# Mutating a minibinder against a bacterial STAS domain protein

The target is a STAS domain-containing protein from bacteria.

Target sequence: MTKENYTENMLTIEVEESEEVINIKLLGKSIDRTPGAFITPILNRALEKSSADKKELVLNFLDLKFMNSSTVAPLVKILDRAKRGDNRVTILYHKNLNWQELSFSALIVFQTRDQRIQIKGI

Starting binder sequence: NEEEELFEKLLKLFEEFFEELDEIFKNNKDPDPEQLRKFKKTIKKLEEAAAEIFPDDKDFFEEILKELQ

The predicted pose of the binder on its target:
Amino acid sequence: MTKENYTENMLTIEVEESEEVINIKLLGKSIDRTPGAFITPILNRALEKSSADKKELVLNFLDLKFMNSSTVAPLVKILDRAKRGDNRVTILYHKNLNWQELSFSALIVFQTRDQRIQIKGI
Amino acid sequence: NEEEELFEKLLKLFEEFFEELDEIFKNNKDPDPEQLRKFKKTIKKLEEAAAEIFPDDKDFFEEILKELQ
């Protein structure tokens, strides 16, 4: 089990790998105008490792306070890559937060019928 | 090529949708009924653009979007 933290511009990304799951938790606020340089390498490495080691990738947004529109591009791109690949991905969001409910309701087009890619409100 | 153009169209729709969300929720406001109508229209455009990229999923998208009414 490994745990790494990456912090830039009020956004923290915690990566915790276990034997069966790679957990990525986003915390704080994503307010950078070009967050892709920070976010994309972390998510790509996790996606590659989830495929190589056959682990579920969990993207956890439950503690994220805010996400600006510039953050959507790296997220959409990683979901597109996962949908075209073999990854098992679960996104967790807080369904009782209106901004998250609306944000993640738009991303459901990346879900798969066999639940290989799931977007779950808790 | 055509697939790249379709993905860029989808990405621009997501960016527009999230720009509207940014303005509403930047100050901890909830959307009013007119803003909610706009979001539902943009979600439908997102579904239509996604169905062009993933045509085998079109019926699935329609099923899950009915539940978001």
């Amino acid at each position: 089990m490994t745990k790494e933290n990456y912090t830039e511009n009020m956004l923290t990304i915690e990566v915790e790998e276990s034997e069966e799951v790679i957990n990525i938790k986003l915390l704080g606020k994503s307010i950078d105008r070009t967050p892709g340089a920070f976010i994309t390498p972390i998510l790509n490495r996790a996606l590659e490792k989830s495929s190589a080691d056959k682990k579920e990738l969990v993207l956890n947004f439950l503690d994220l306070k805010f996400m600006n529109s510039s953050t959507v591009a790296p997220l959409v791109k990683i979901l597109d890559r996962a949908k075209r690949g073999d990854n098992r991905v679960t996104i967790l969001y807080h369904k009782n937060l209106n901004w998250q409910e609306l944000s993640f309701s738009a991303l459901i087009v990346f879900q798969t019928r066999d639940q290989r890619i799931q977007i779950k409100g808790i | 090529n055509e697939e790249e153009e379709l993905f860029e169209k989808l990405l621009k729709l997501f960016e527009e949708f999230f720009e509207e969300l940014d303005e509403i929720f930047k100050n901890n406001k909830d959307p009013d009924p007119e803003q909610l109508r706009k979001f539902k229209k943009t979600i439908k455009k997102l579904e239509e653009a996604a169905a062009e990229i993933f045509p085998d999923d079109k019926d699935f998208f329609e099923e899950i979007l009915k539940e978001l009414q």

All structures and binding outcomes here are computed, not measured.

## Variant 1

With binder phenylalanine 18 to leucine, aspartate 22 to glutamine and aspartate 59 to glutamine, predicted binding is far worse than for the starting design, our first reference. Leu18 retains the ring's target partners, Ser69, Val72 and Ser103. Gln22 reaches target Phe66 but gives up the hydrogen bonds to Ser69, while position 59 stays peripheral. Lost bonds or reduced bulk could be responsible.

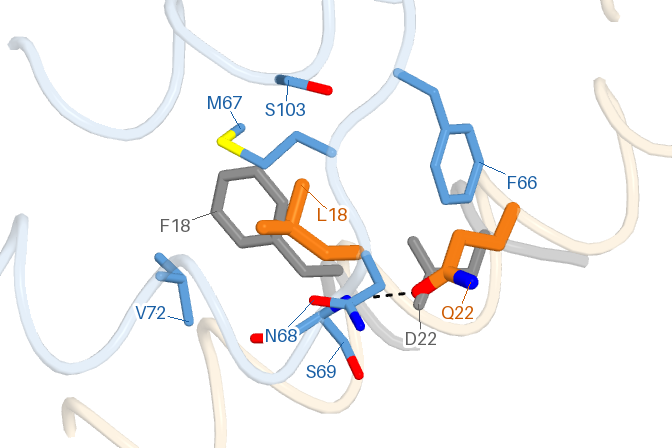
Phenylalanine 18 to leucine and aspartate 22 to glutamine, with old side chains gray, new ones orange, and target residues, including Phe66 and Ser69, blue. Each close-up shows one of several predicted models, with close polar atoms joined by dashes; the text counts only contacts that most of the models share.

## Variant 2

The variant combining glutamate 3 to methionine, glutamate 19 to arginine and glutamate 63 to aspartate is predicted to bind far worse than the reference. Originally, Glu3 and Glu63 form salt bridges with target Arg84 and Arg113, and Glu19 lies against target Ser69. The mutant cannot be placed reliably, so its contacts are unknown.

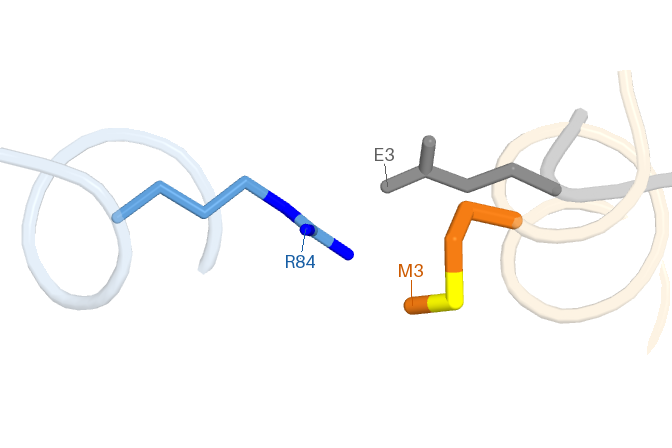
Glutamate 3 to methionine, with target Arg84.

## Variant 3

For glutamate 3 to glutamine, phenylalanine 60 to tyrosine and leucine 65 to methionine, the computed verdict is little change, and the reference stays. Gln3 replaces the salt bridge to target Arg84 with a hydrogen bond. Tyr60 still covers the target's Gln111–Arg113 loop, adding a hydrogen bond to Gln111, and Met65 still meets target Ile108. Each appears to preserve its predecessor's role.

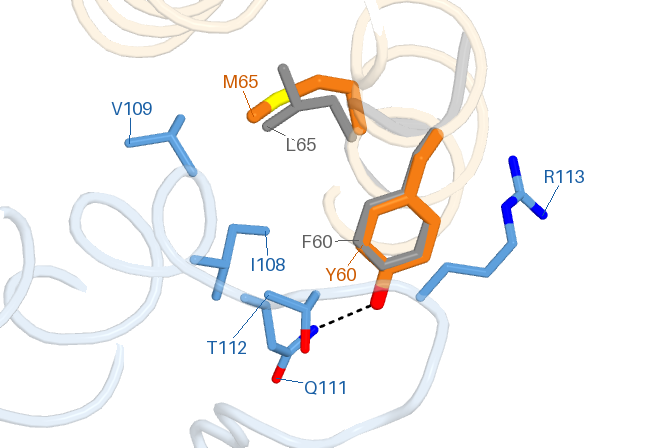
Phenylalanine 60 to tyrosine and leucine 65 to methionine, with target Ile108, Gln111 and Arg113.

## Variant 4

Introducing phenylalanine 14 to isoleucine, aspartate 22 to asparagine and glutamate 63 to aspartate raises predicted affinity, making this the reference. On the binder's first helix, Ile14 keeps target Val76, Leu107 and Phe110 but releases Ala106 and Val109. Binder Leu10, Glu15 and Leu46 gain contacts, perhaps because the smaller residue lets the helices settle differently.

Asn22 loses the bond to the side chain of target Ser69 but bonds to the backbone of both Met67 and Ser69; unlike a carboxylate, an amide can donate hydrogen bonds. Asp63 drops the salt bridge to target Arg113. No single mutation can take the credit.

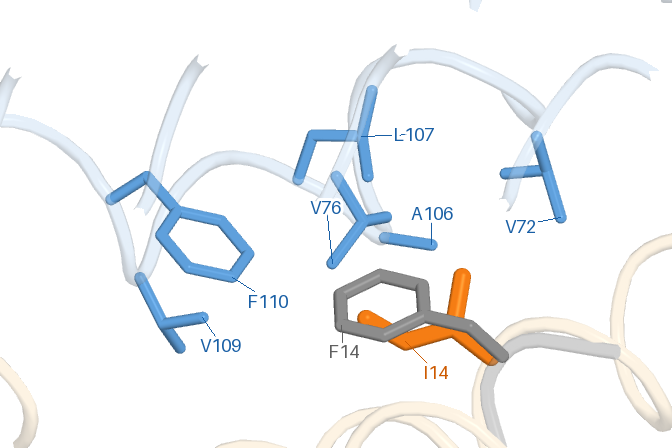
Phenylalanine 14 to isoleucine, with target Val76, Leu107 and Phe110.

## Variant 5

Together, phenylalanine 25 to glutamine, aspartate 30 to glutamine and phenylalanine 54 to methionine greatly hinder predicted binding. In the reference, Phe25 rests against target Asn98, Trp99 and Leu102, Asp30 bonds to that same asparagine, and Phe54 leans on target Lys83. The variant yields no trustworthy complex, though replacing a ring with a polar group beside target Trp99 is a plausible cost.

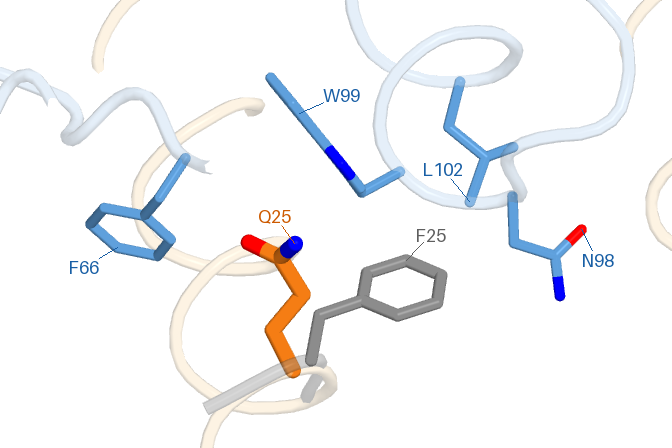
Phenylalanine 25 to glutamine, with target Asn98, Trp99 and Leu102.

## Variant 6

With phenylalanine 25 to tryptophan, phenylalanine 39 to leucine and aspartate 59 to glutamate, modelled binding is worse. Both phenylalanines contact target Leu102, whereas Trp25 leaves it and Leu39 only grazes it. Glu59 also loses the reference's salt bridge to target Arg113. Uncovering the hydrophobic leucine may contribute.

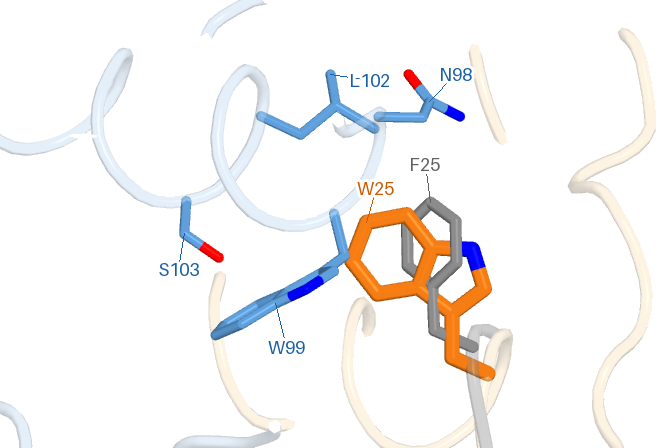
Phenylalanine 25 to tryptophan, with target Asn98, Trp99 and Leu102.

## Variant 7

Compared with the reference, the variant with phenylalanine 7 to leucine, phenylalanine 60 to leucine and isoleucine 64 to methionine has weaker predicted binding. Leu7 keeps target Asp80 but loses Val76 and Lys77; Leu60 keeps target Arg113 but loses Gln111 and Thr112. Met64 adds target Val109. Leucine seems unable to span the surfaces these flat rings cover.

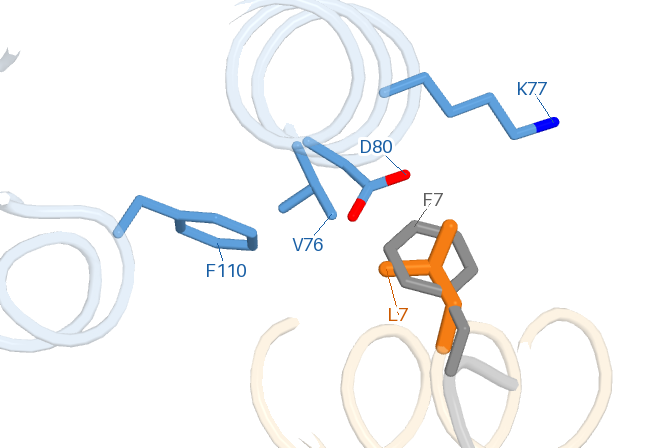
Phenylalanine 7 to leucine, with target Val76, Lys77 and Asp80.

## Variant 8

Glutamate 3 to glutamine, now alone, is computed to be roughly neutral and is not retained. The salt bridge to target Arg84 again becomes a hydrogen bond, suggesting that a polar partner suffices without the negative charge.

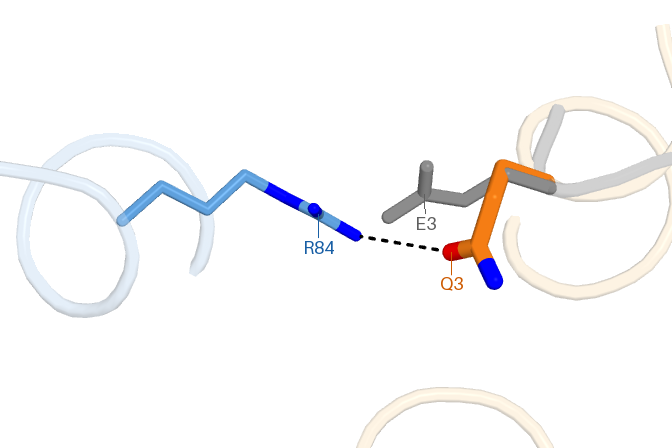
Glutamate 3 to glutamine, with target Arg84.

## Variant 9

Mutating isoleucine 43 to tyrosine raises expected affinity, and this variant becomes the reference. From the binder's second helix, Ile43 hardly reaches target Ser105. Tyr43 lies against target Ser105 and Ala106 and hydrogen-bonds to the backbone of Leu102. The gain probably comes from a longer side chain that fills the gap and carries a hydroxyl.

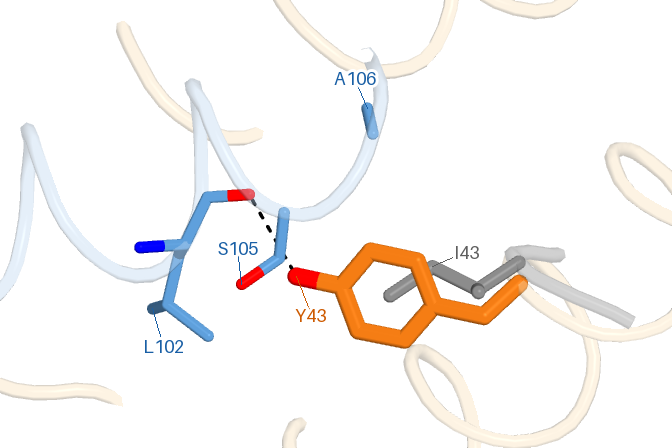
Isoleucine 43 to tyrosine, with target Leu102, Ser105 and Ala106.

## Variant 10

For this binder, leucine 11 to isoleucine severely hinders predicted binding. Ile11 keeps target Ala73 and Val76 and even adds Lys77. However, binder Ile14 loses target Val76, and binder Asn22 loses its bond to the backbone of target Ser69. Branching closer to the main chain may shift how the first helix sits.

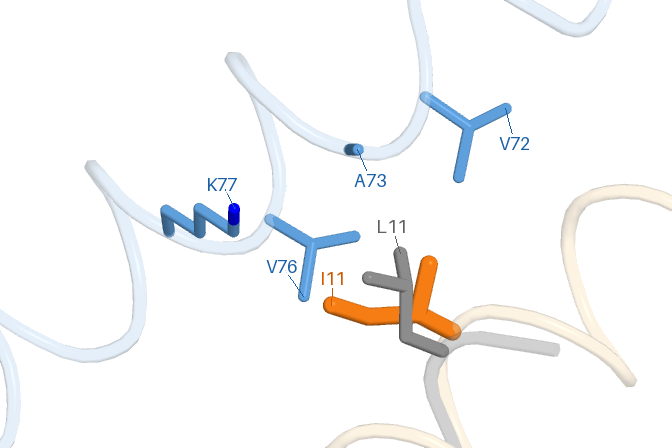
Leucine 11 to isoleucine, with target Ala73, Val76 and Lys77.

## Variant 11

With lysine 29 to glycine, computed binding is far worse. Neither residue makes lasting contact with the target from this binder loop, so direct contacts do not explain the result. Glycine may loosen the loop, which would fit the first helix losing contacts with target Met67, Leu107 and Phe110.

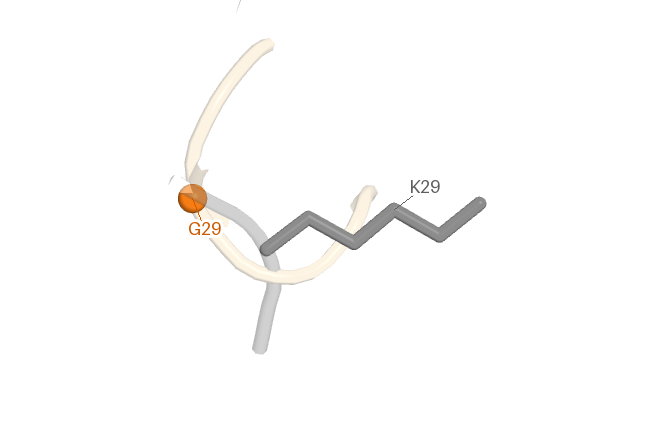
Lysine 29 to glycine, with no target residue near enough to show.

## Variant 12

Set against the reference, the leucine 21 to valine variant is predicted to bind worse. Val21 keeps target Leu102 and Ser103 and adds Trp99. The cost may lie elsewhere: binder Asn22 and Asp30 lose hydrogen bonds to target Ser69 and Asn98, and binder Leu10 leaves target Phe110.

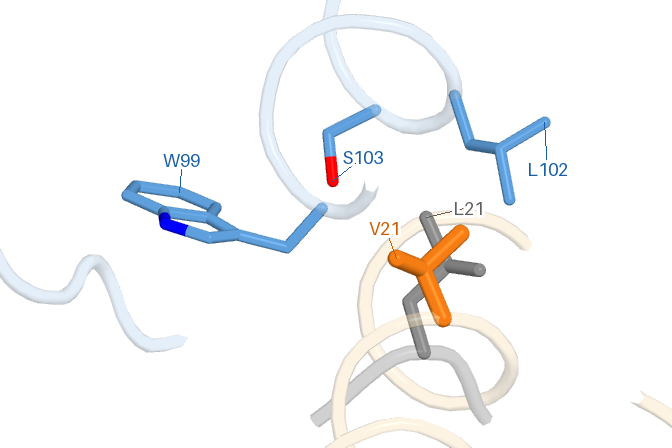
Leucine 21 to valine, with target Trp99, Leu102 and Ser103.

## Variant 13

For glutamate 3 to glycine, the predicted effect is strongly detrimental. The salt bridge to target Arg84 disappears, as does the bond from binder Tyr43 to target Leu102. Since glutamine is tolerated, the likely problem is losing the polar contact altogether, or glycine's tendency to fray helices.

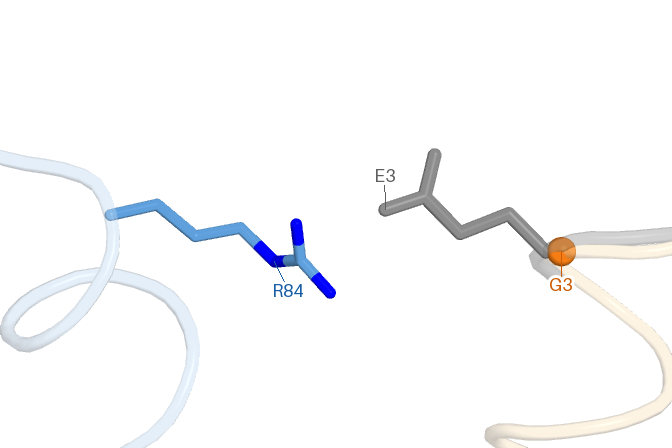
Glutamate 3 to glycine, with target Arg84.

## Variant 14

Introducing leucine 21 to valine, alanine 50 to methionine and isoleucine 53 to methionine raises predicted affinity, and all three enter the reference. Where Ala50 meets only target Val109, the long, flexible Met50 also reaches target Lys83 and Phe110. Met53 merely brushes target Asp80 and Arg84, and Val21 trades target Ser103 for Trp99. Because Val21 alone is unfavorable, the methionines presumably compensate. The contacts point to Met50, but it is not tested separately.

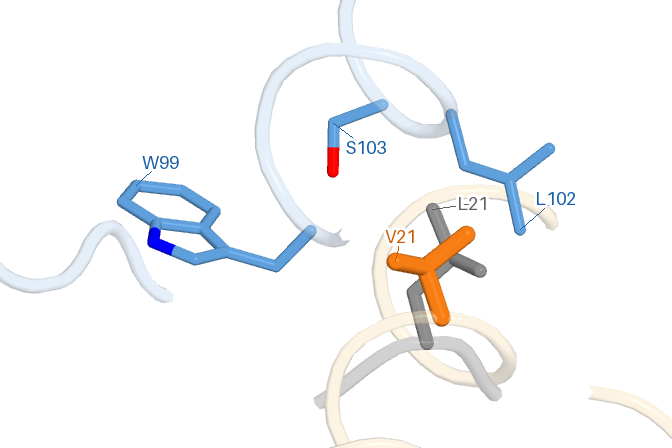
Leucine 21 to valine in this combination, with target Trp99, Leu102 and Ser103.

## Variant 15

In the binder's third helix, leucine 65 to lysine greatly hinders modelled binding. Leu65 sits against target Ile108 and Val109, whereas Lys65 finds no stable partner. Given that methionine is tolerated in variant 3, this patch seems to need a nonpolar side chain.

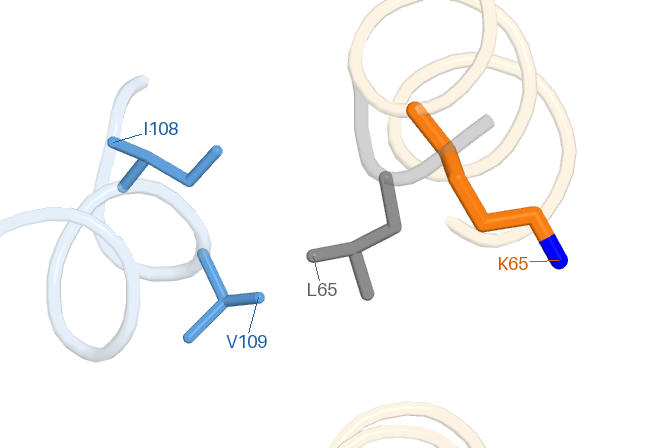
Leucine 65 to lysine, with target Ile108 and Val109.

## Variant 16

With phenylalanine 60 to methionine, predicted binding is far worse. The ring spans target Gln111, Thr112 and Arg113, of which methionine retains only Gln111. Alongside the earlier tyrosine and leucine variants, this suggests that the target loop prefers an aromatic face.

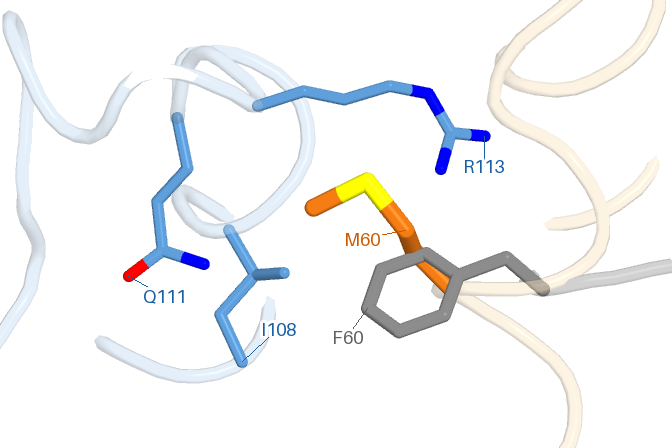
Phenylalanine 60 to methionine, with the old binder superimposed on the new pose beside target Ile108, Gln111 and Arg113.

## The resulting design

Variant 14 is the best overall, with far better predicted binding than the start. It carries Ile14, Asn22 and Asp63 from variant 4, Tyr43 from variant 9, and its own Val21, Met50 and Met53.

Final binder sequence: NEEEELFEKLLKLIEEFFEEVNEIFKNNKDPDPEQLRKFKKTYKKLEEAMAEMFPDDKDFFEDILKELQ

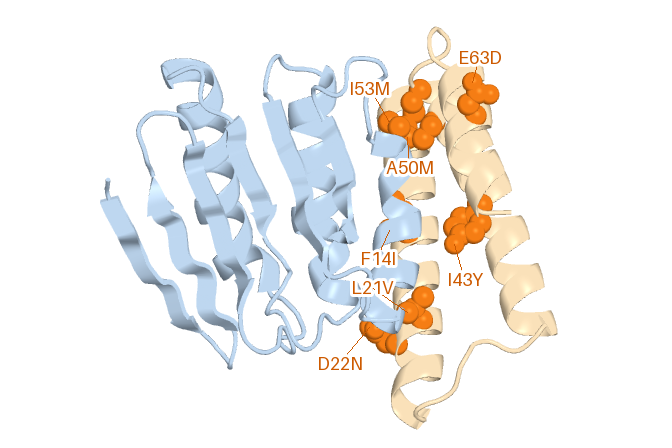
The final complex, with the target pale blue, the binder pale orange and mutated side chains as orange spheres.

## What this target wants from a binder

The predictions favor a hydrophobic first helix, with binder Phe7, Leu10, Leu11, Ile14 and Phe18 covering the target surface around Val72, Val76 and Phe110. Binder Phe17, Val21, Phe25 and Phe39 cluster around target Trp99 and Leu102. Polar contacts complete this helix: glutamate or glutamine at position 3 for target Arg84, and Asn22 for the backbone of target Met67.

On the second helix, they favor reach: tyrosine at 43, which ends up hydrogen-bonded to target Ser105, and probably methionine at 50. On the third, they favor an aromatic ring at 60 and a nonpolar residue at 65, with nearby binder Asp57 and Asp59 pairing with target Arg113.

They disfavor glycine at binder positions 3 and 29, isoleucine at 11, methionine at 60 and lysine at 65. Replacing the phenylalanines at 7, 18, 25, 39 or 54 also looks risky, although that evidence comes only from combined mutations.